Biochemist: What surface does this antibody Fv cover on its target, 2-amino-4-hydroxy-6-hydroxymethyldihydropteridine diphosphokinase from Acidithiobacillus sulfuriphilus? Here are the sequences, numbered sequentially along each chain.

Target: MWGCRLSAVPARPERALVALGLGSNHAPERHLLHALAALAHDFAPLRLAAPVVGPDTLHGGADYANWVCSFVTDWPEERLRSRLQALEQACHRQKGAAVTLDVDLLYFAGADGVRCHRQCLEPYWLAGLAQLLPEERPEPKGANFAERWRAMQALGKVDLRPWWAWACNGLSPLA

Starting design: VH: EVQLQQSGPVLVKPGASVKISCKASGYTFTDYAMHWVRQSNGKSLEWIGRINPGDGSTSYKHNFKDKASLTVDKSSSTAYMELHSLTSEDSAVYYCARGSPEYWGQGTTLTVSS VL: QAVVTQESALTTSPGETVTLTCRSSTGAGDDLVEVNWVQEKPDHLFTGLIAGTSYREPGVPARFSGSLIGDKAALTITGAQTEDEAIYFCALPHGFTTVFGGGTKLTVL

Computed backbone of the complex, before any changes:
Amino acid sequence: MWGCRLSAVPARPERALVALGLGSNHAPERHLLHALAALAHDFAPLRLAAPVVGPDTLHGGADYANWVCSFVTDWPEERLRSRLQALEQACHRQKGAAVTLDVDLLYFAGADGVRCHRQCLEPYWLAGLAQLLPEERPEPKGANFAERWRAMQALGKVDLRPWWAWACNGLSPLA
Amino acid sequence: EVQLQQSGPVLVKPGASVKISCKASGYTFTDYAMHWVRQSNGKSLEWIGRINPGDGSTSYKHNFKDKASLTVDKSSSTAYMELHSLTSEDSAVYYCARGSPEYWGQGTTLTVSS
Amino acid sequence: QAVVTQESALTTSPGETVTLTCRSSTGAGDDLVEVNWVQEKPDHLFTGLIAGTSYREPGVPARFSGSLIGDKAALTITGAQTEDEAIYFCALPHGFTTVFGGGTKLTVL
Repeated sequence: MWGCRLSAVPARPERALVALGLGSNHAPERHLLHALAALAHDFAPLRLAAPVVGPDTLHGGADYANWVCSFVTDWPEERLRSRLQALEQACHRQKGAAVTLDVDLLYFAGADGVRCHRQCLEPYWLAGLAQLLPEERPEPKGANFAERWRAMQALGKVDLRPWWAWACNGLSPLA
Repeated sequence: EVQLQQSGPVLVKPGASVKISCKASGYTFTDYAMHWVRQSNGKSLEWIGRINPGDGSTSYKHNFKDKASLTVDKSSSTAYMELHSLTSEDSAVYYCARGSPEYWGQGTTLTVSS
Repeated sequence: QAVVTQESALTTSPGETVTLTCRSSTGAGDDLVEVNWVQEKPDHLFTGLIAGTSYREPGVPARFSGSLIGDKAALTITGAQTEDEAIYFCALPHGFTTVFGGGTKLTVL
């Protein structure tokens, strides 16, 4: 009972569970909302975590807004990455301290297993991943996202604020 | 094997309403937004609106807000577009399309004639 | 309000290379990077070809390729076949919406 399975007959598109990280430290209320609208053009449902704001630990620039979303798709990973790159380019993304939009593929669980971004365990992504995908595991035999988030909070070094505090201090409510 | 099967051609008089169906198969209906597009007499395509099949939320092009109503029936994997207060200018071929769009229905010809 | 413009018609022969283009109107600020290409064959048969400028959809023949050339999106058919006779639309996502070009009728003689 294994001939066709061993010869890899082309399968129907398999559904993959995806989580994306949307990041910006330059007009994030504009660029993050644009990115979410573009994703909702293609996918439904689009689940959103509570967005967070924190320091730019890599370049010392303005504070970052980080927003995690998740959805399910039958797109190949390559198709999805092409869409994400185009979205960053449409926001005129420039490398450096002022980032209009970064879109990171944080988690992709498809037919061939799980792929997780090397930064998916950073506090600014892990908070949202734990909210949306609490039972998912970045490693097959390791702790799930919820367990990892609780462990990180227990260390007492998370420097993140909720979006509402940031929005109250200078950003318009979503229109 | 993604397929979007639309209802058949419709001939109606001005002032009527019609409801066009789009039955999806070969994928999970609630994974993608469903878009509606029209093509008038071989002219360019015009986006009408989209619906989120999971929660029924909709977005419309401004000039279609009072013309079109989009709904879904998740149990039958079917999207619907109702068109209201039809005039001869609404005569066109109407399509449903999934996603970006990569998959399209076969089209529904609407003729509004007095 | 953005207008997406395509050639109305092009003629080629089997085996030739042909390039179809798509541009947005000036002043609207549209970004052609997100453009998709769609083929309409007779009897209203629509099929997605290219996504996000250059990604070829699964099952699309390798002779189809997409690119950006200057301020235009381009669909190139390298070695056109008679079955490529069709109307080709560019589709530009814009937030929740989509703006379509007028379509290019490709004749292959």

Structural biologist: It covers two helices and their neighbouring loops. One helix presents Ala37, Ala40, His41 and Asp42, and the other Arg79, Arg83 and Ala86, with Asp74 and Trp75 just before it. Every structure and binding effect here is predicted rather than measured.

Biochemist: How does light Phe96→Leu, in CDR-L3, fare?

Structural biologist: It ranks better and becomes the working design. Leucine rests against target Ala37 and Ala40, as phenylalanine does, while heavy Arg50 gains a hydrogen bond to the Ala40 backbone. The smaller hydrophobic side chain may fit these alanines more comfortably.

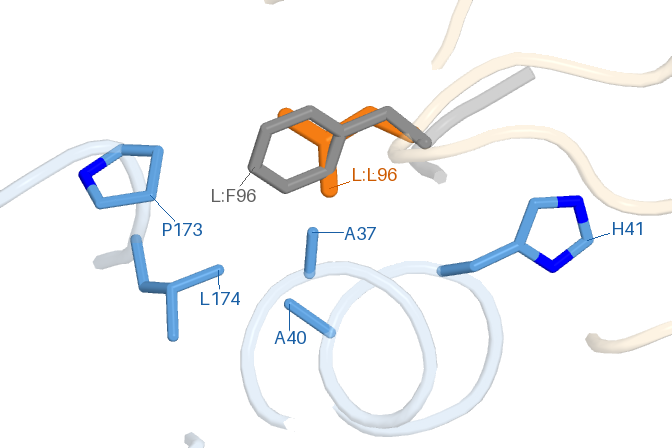
Light Phe96→Leu near target Ala37, Ala40 and His41, with the old side chain gray, the new one orange and target residues blue. In every panel, a dashed line is a polar contact in that particular model; the description keeps to bonds found in a majority of the models.

Biochemist: What about heavy Arg50→Tyr, in CDR-H2?

Structural biologist: That comes out far behind in the prediction. Arginine's hydrogen bond to the target Ala40 backbone disappears, and tyrosine only grazes that residue. A long, flexible donor probably reaches the carbonyl where a rigid ring cannot.

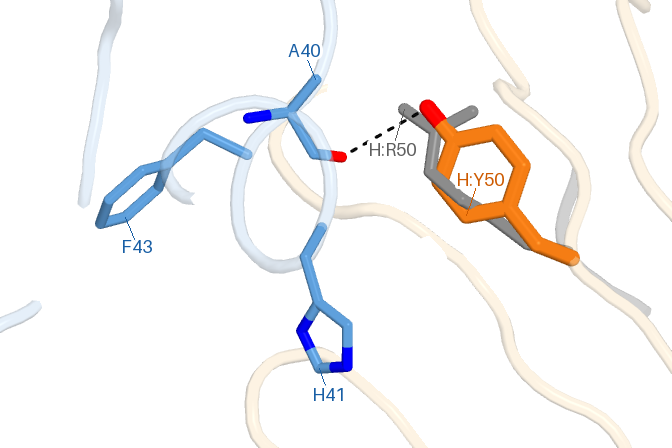
Heavy Arg50→Tyr with target Ala40, His41 and Phe43.

Biochemist: And heavy Tyr27→Ile, in CDR-H1?

Structural biologist: It ranks worse. Either side chain only brushes target Asp74. Farther away, light Glu34 gains a hydrogen bond to target His34 but loses contact with Ala86, and light Leu96 leaves target Ala37. Tyrosine may support the loop's shape, though the local contacts don't explain the result.

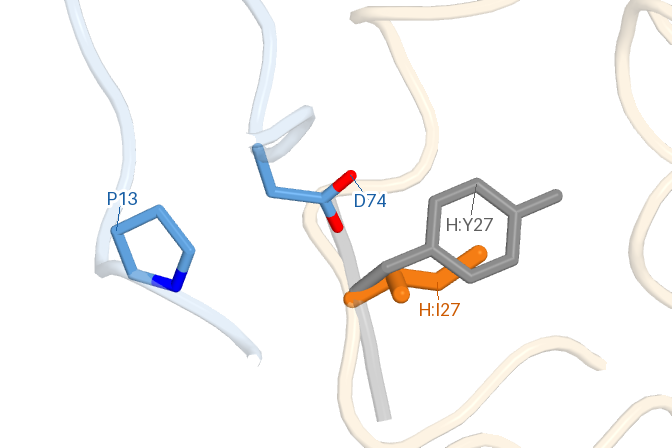
Heavy Tyr27→Ile with target Pro13 and Asp74.

Biochemist: Next door, what does heavy Gly26→Phe do?

Structural biologist: The ranking holds about level. Glycine skims target Pro13, whereas phenylalanine lies against Pro10. Rings often pair well with proline, but this peripheral contact seems to add little.

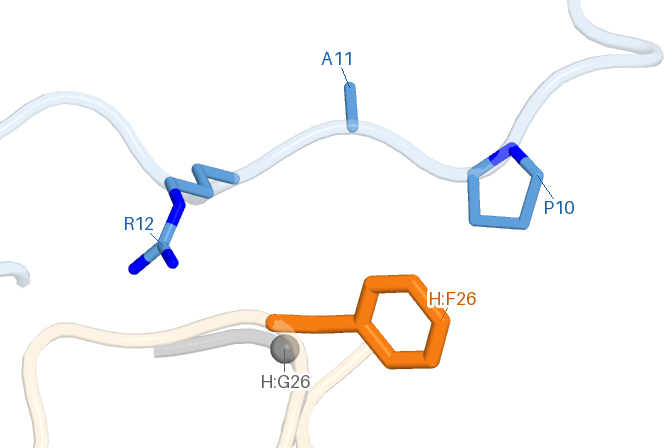
Heavy Gly26→Phe with target Pro10, Ala11 and Arg12.

Biochemist: How about light Gly95→Asn, in CDR-L3?

Structural biologist: It is predicted to impair binding. Glycine sits lightly against target Ala37, Ala38 and His41. Asparagine loses the touch with Ala38 and finds no hydrogen bond on the target. The loop may need glycine's small size or flexibility so near the helix.

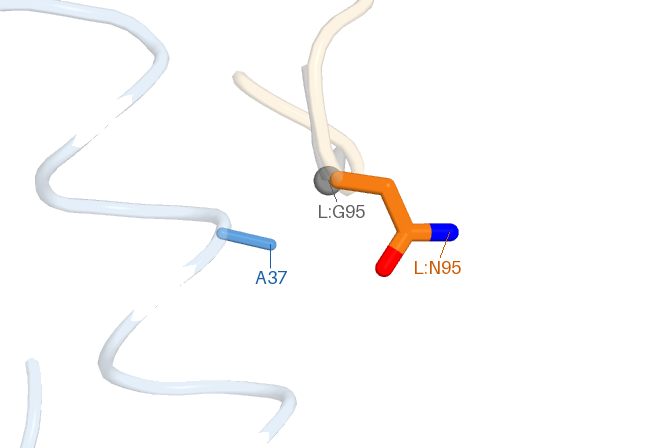
Light Gly95→Asn beside target Ala37.

Biochemist: Where does heavy Thr30→Ile land?

Structural biologist: About even with the working design. Both side chains in this CDR-H1 position have only glancing contact with target Ala44 and Pro45, so the extra hydrophobic surface probably stays unburied.

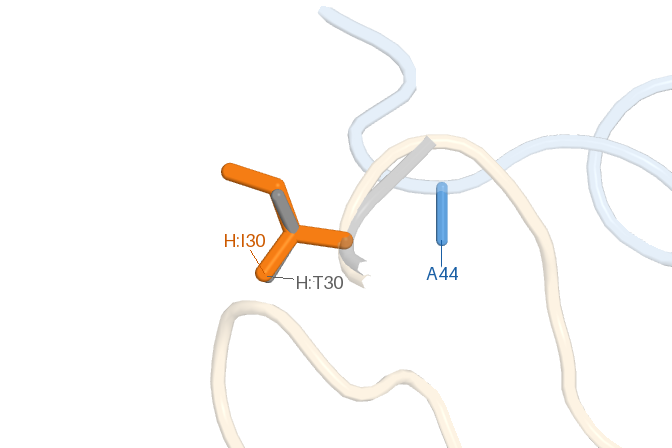
Heavy Thr30→Ile beside target Ala44.

Biochemist: And light Asp30→Glu, in CDR-L1?

Structural biologist: Predicted binding is essentially unchanged. Aspartate lies against target His92 and hydrogen-bonds to it, while the longer glutamate merely grazes Ala90. The His92 contact appears dispensable.

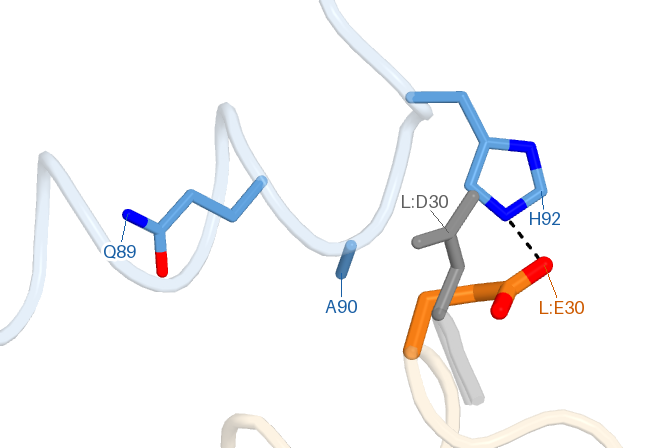
Light Asp30→Glu with target Gln89, Ala90 and His92.

Biochemist: What happens with heavy Tyr32→Phe, in CDR-H1?

Structural biologist: This candidate comes out ahead in the prediction and is now the working design, retaining light Leu96. Tyrosine's hydrogen bonds to target Thr73 and Asp74 go. The ring stays against Phe43, Asp74 and Trp75, now also nestles against Thr73, and the backbone bond to Ala44 survives. Burying a hydroxyl means stripping away its water, and those hydrogen bonds may not repay the cost.

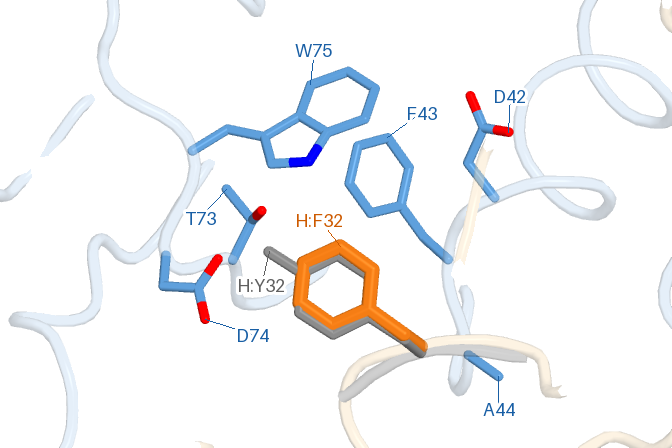
Heavy Tyr32→Phe among target Phe43, Ala44, Thr73, Asp74 and Trp75.

Biochemist: What of light Thr53→Asn, in CDR-L2?

Structural biologist: It ranks about the same. Threonine has no lasting target contact, and asparagine just reaches Ala86 and Gln89. Elsewhere, heavy Ser100 trades its hydrogen bond with target Arg79 for a backbone bond with Asp42, and light Leu32 meets target His34 and Cys91. Heavy Phe32 loses its backbone bond to Ala44, and light Val33 leaves Ala86. These shifts may cancel.

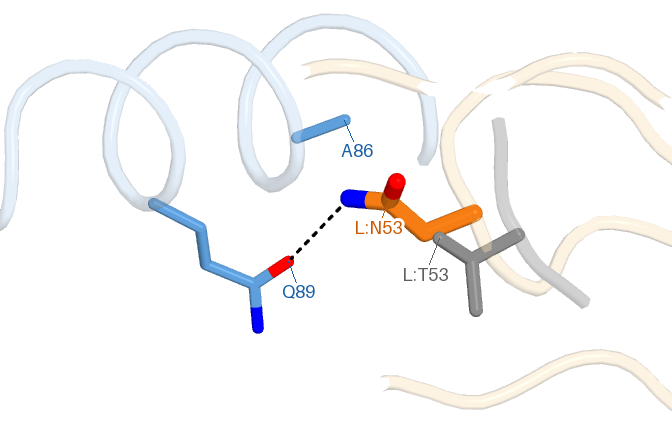
Light Thr53→Asn with target Ala86 and Gln89.

Biochemist: And heavy Gly26→Phe, now alongside heavy Phe32?

Structural biologist: Again the ranking hardly moves. Glycine skims target Arg12 and Pro13, and the ring only brushes Arg12. Its earlier contact with Pro10 doesn't recur, suggesting it has no settled place here.

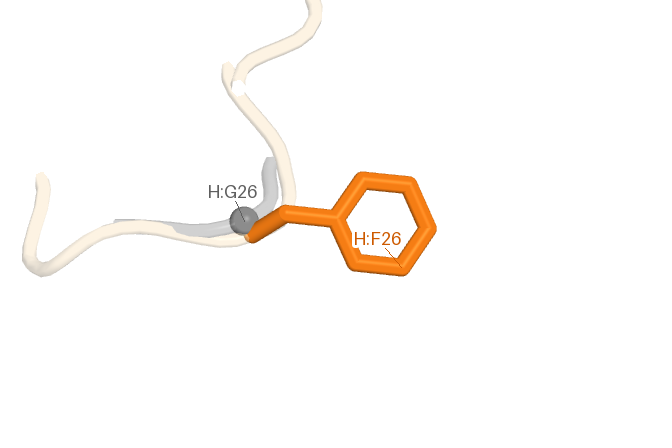
Heavy Gly26→Phe, with no target residue near enough to be drawn.

Biochemist: How does light Asp30→Leu compare?

Structural biologist: It comes out level. Leucine gives up the His92 hydrogen bond and holds no steady target contact, while light Glu57 settles against target Arg79. Together with the glutamate candidate, this suggests that neither charge nor the His92 bond is needed here.

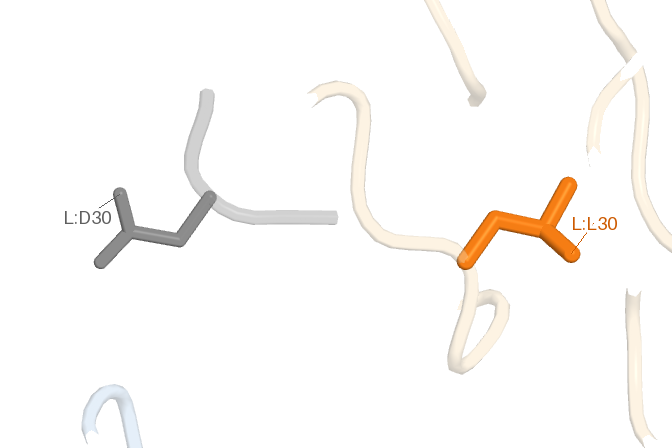
Light Asp30→Leu, with the old binder overlaid on the new pose and no target residue near enough to be drawn.

Biochemist: What about light Tyr55→Gln, in CDR-L2?

Structural biologist: That change ranks far worse. Tyrosine lies along target Glu78, Arg79 and Ser82. Glutamine hydrogen-bonds to the Arg79 backbone and contacts Ser82 and Arg83, and light Pro58 meets Arg79. However, heavy Phe32 leaves Thr73, and the hydrogen bonds from heavy Ser100 to Arg79 and heavy Glu102 to Trp75 vanish. The broad ring probably seats this helix for both chains in a way an amide cannot.

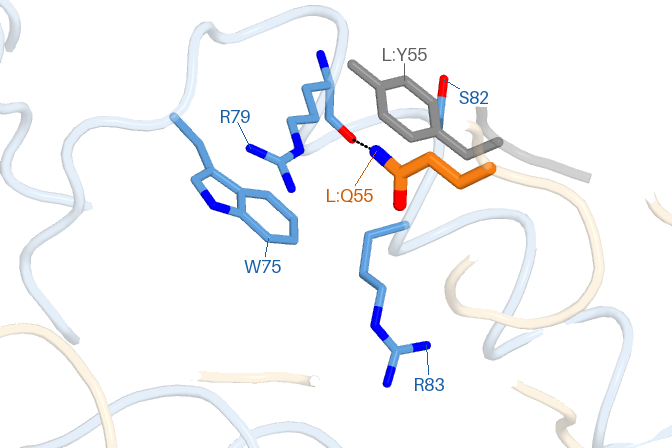
Light Tyr55→Gln with target Trp75, Arg79, Ser82 and Arg83, the old binder overlaid on the new pose.

Biochemist: And heavy Ser100→Ala, in CDR-H3?

Structural biologist: The prediction shows no real difference. Serine's hydrogen bond to target Arg79 gives way to alanine's contact with Trp75. Heavy Glu102 also draws against Trp75, and light Glu57 against Arg79, so closer packing may offset the lost bond.

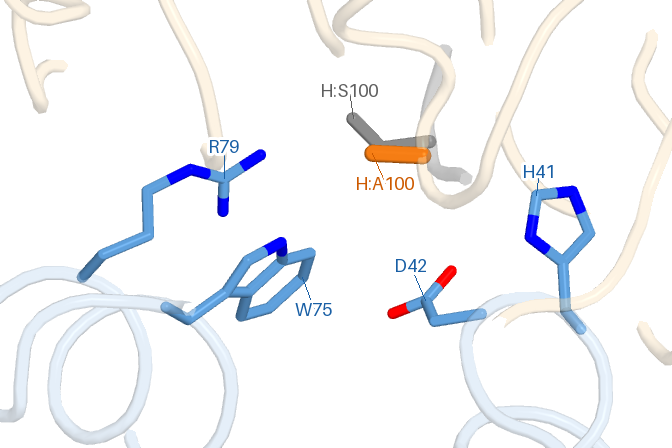
Heavy Ser100→Ala with target His41, Asp42, Trp75 and Arg79.

Biochemist: What does its neighbour do, with heavy Gly99→Ser?

Structural biologist: The candidate ranks much like the working design. Glycine lightly touches target His41 and Asp42, and serine adds a hydrogen bond to the Asp42 backbone. That bond may only just pay for burying a polar group.

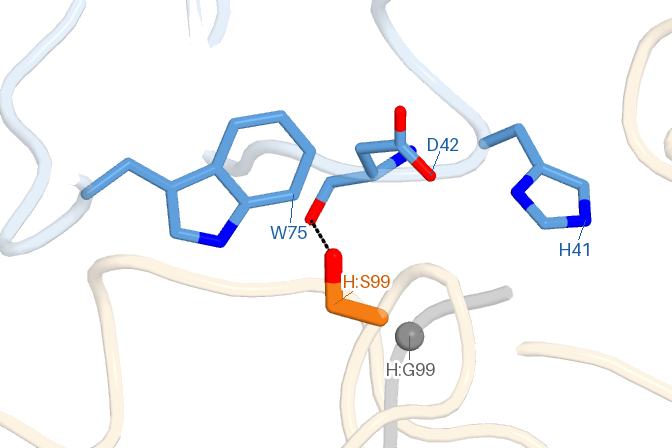
Heavy Gly99→Ser with target His41, Asp42 and Trp75.

Biochemist: And heavy Ser57→Glu, in CDR-H2?

Structural biologist: It is neutral in the prediction. Serine makes no stable target contact, and glutamate only grazes Leu174, which offers its charge no partner.

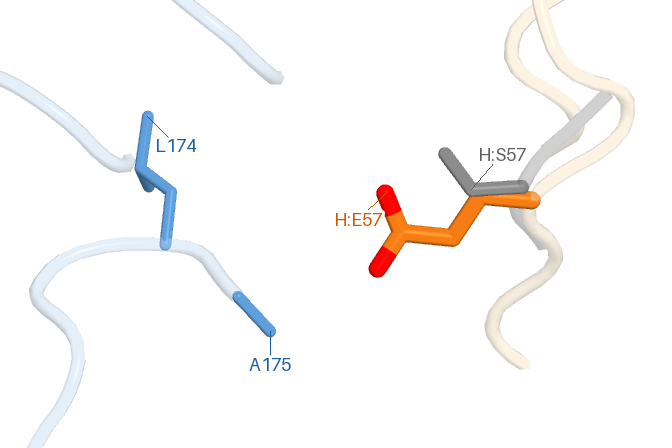
Heavy Ser57→Glu with target Leu174 and Ala175.

Biochemist: Which design is best overall?

Structural biologist: The one carrying light Phe96→Leu + heavy Tyr32→Phe. It ranks far better than the start, and its interface is predicted with confidence.

Its sequence: VH: EVQLQQSGPVLVKPGASVKISCKASGYTFTDFAMHWVRQSNGKSLEWIGRINPGDGSTSYKHNFKDKASLTVDKSSSTAYMELHSLTSEDSAVYYCARGSPEYWGQGTTLTVSS VL: QAVVTQESALTTSPGETVTLTCRSSTGAGDDLVEVNWVQEKPDHLFTGLIAGTSYREPGVPARFSGSLIGDKAALTITGAQTEDEAIYFCALPHGLTTVFGGGTKLTVL

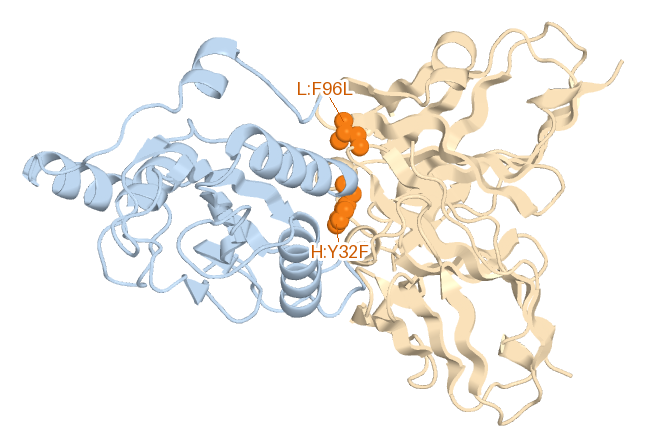
The final complex, with the target pale blue, the binder pale orange and the side chains that differ from the start as orange spheres.

Biochemist: So what does this target want from a binder?

Structural biologist: The predictions favor phenylalanine at heavy 32, against target Phe43 and Trp75, and leucine at light 96, over Ala37 and Ala40. They favor keeping heavy Arg50 as a donor to the Ala40 backbone and light Tyr55 as a broad ring against the Arg79 helix.

Salt bridges surround these in the model: heavy Asp31 with target Arg15, heavy Arg98 with Asp74, light Glu34 with Arg83 and light Glu57 with Arg79. Heavy His35 and light Pro93, Thr97 and Thr98 hold target His41. No candidate changes these residues, so their individual worth is unknown.

The predictions argue against tyrosine at heavy 50 and glutamine at light 55 most strongly, and also against isoleucine at heavy 27 and asparagine at light 95, where the original residues touch the target only lightly. Heavy 26, 30, 57, 99 and 100 and light 30 and 53 tolerate the changes tried without gain. On this surface, close-fitting side chains appear to matter more than simply adding hydrogen bonds.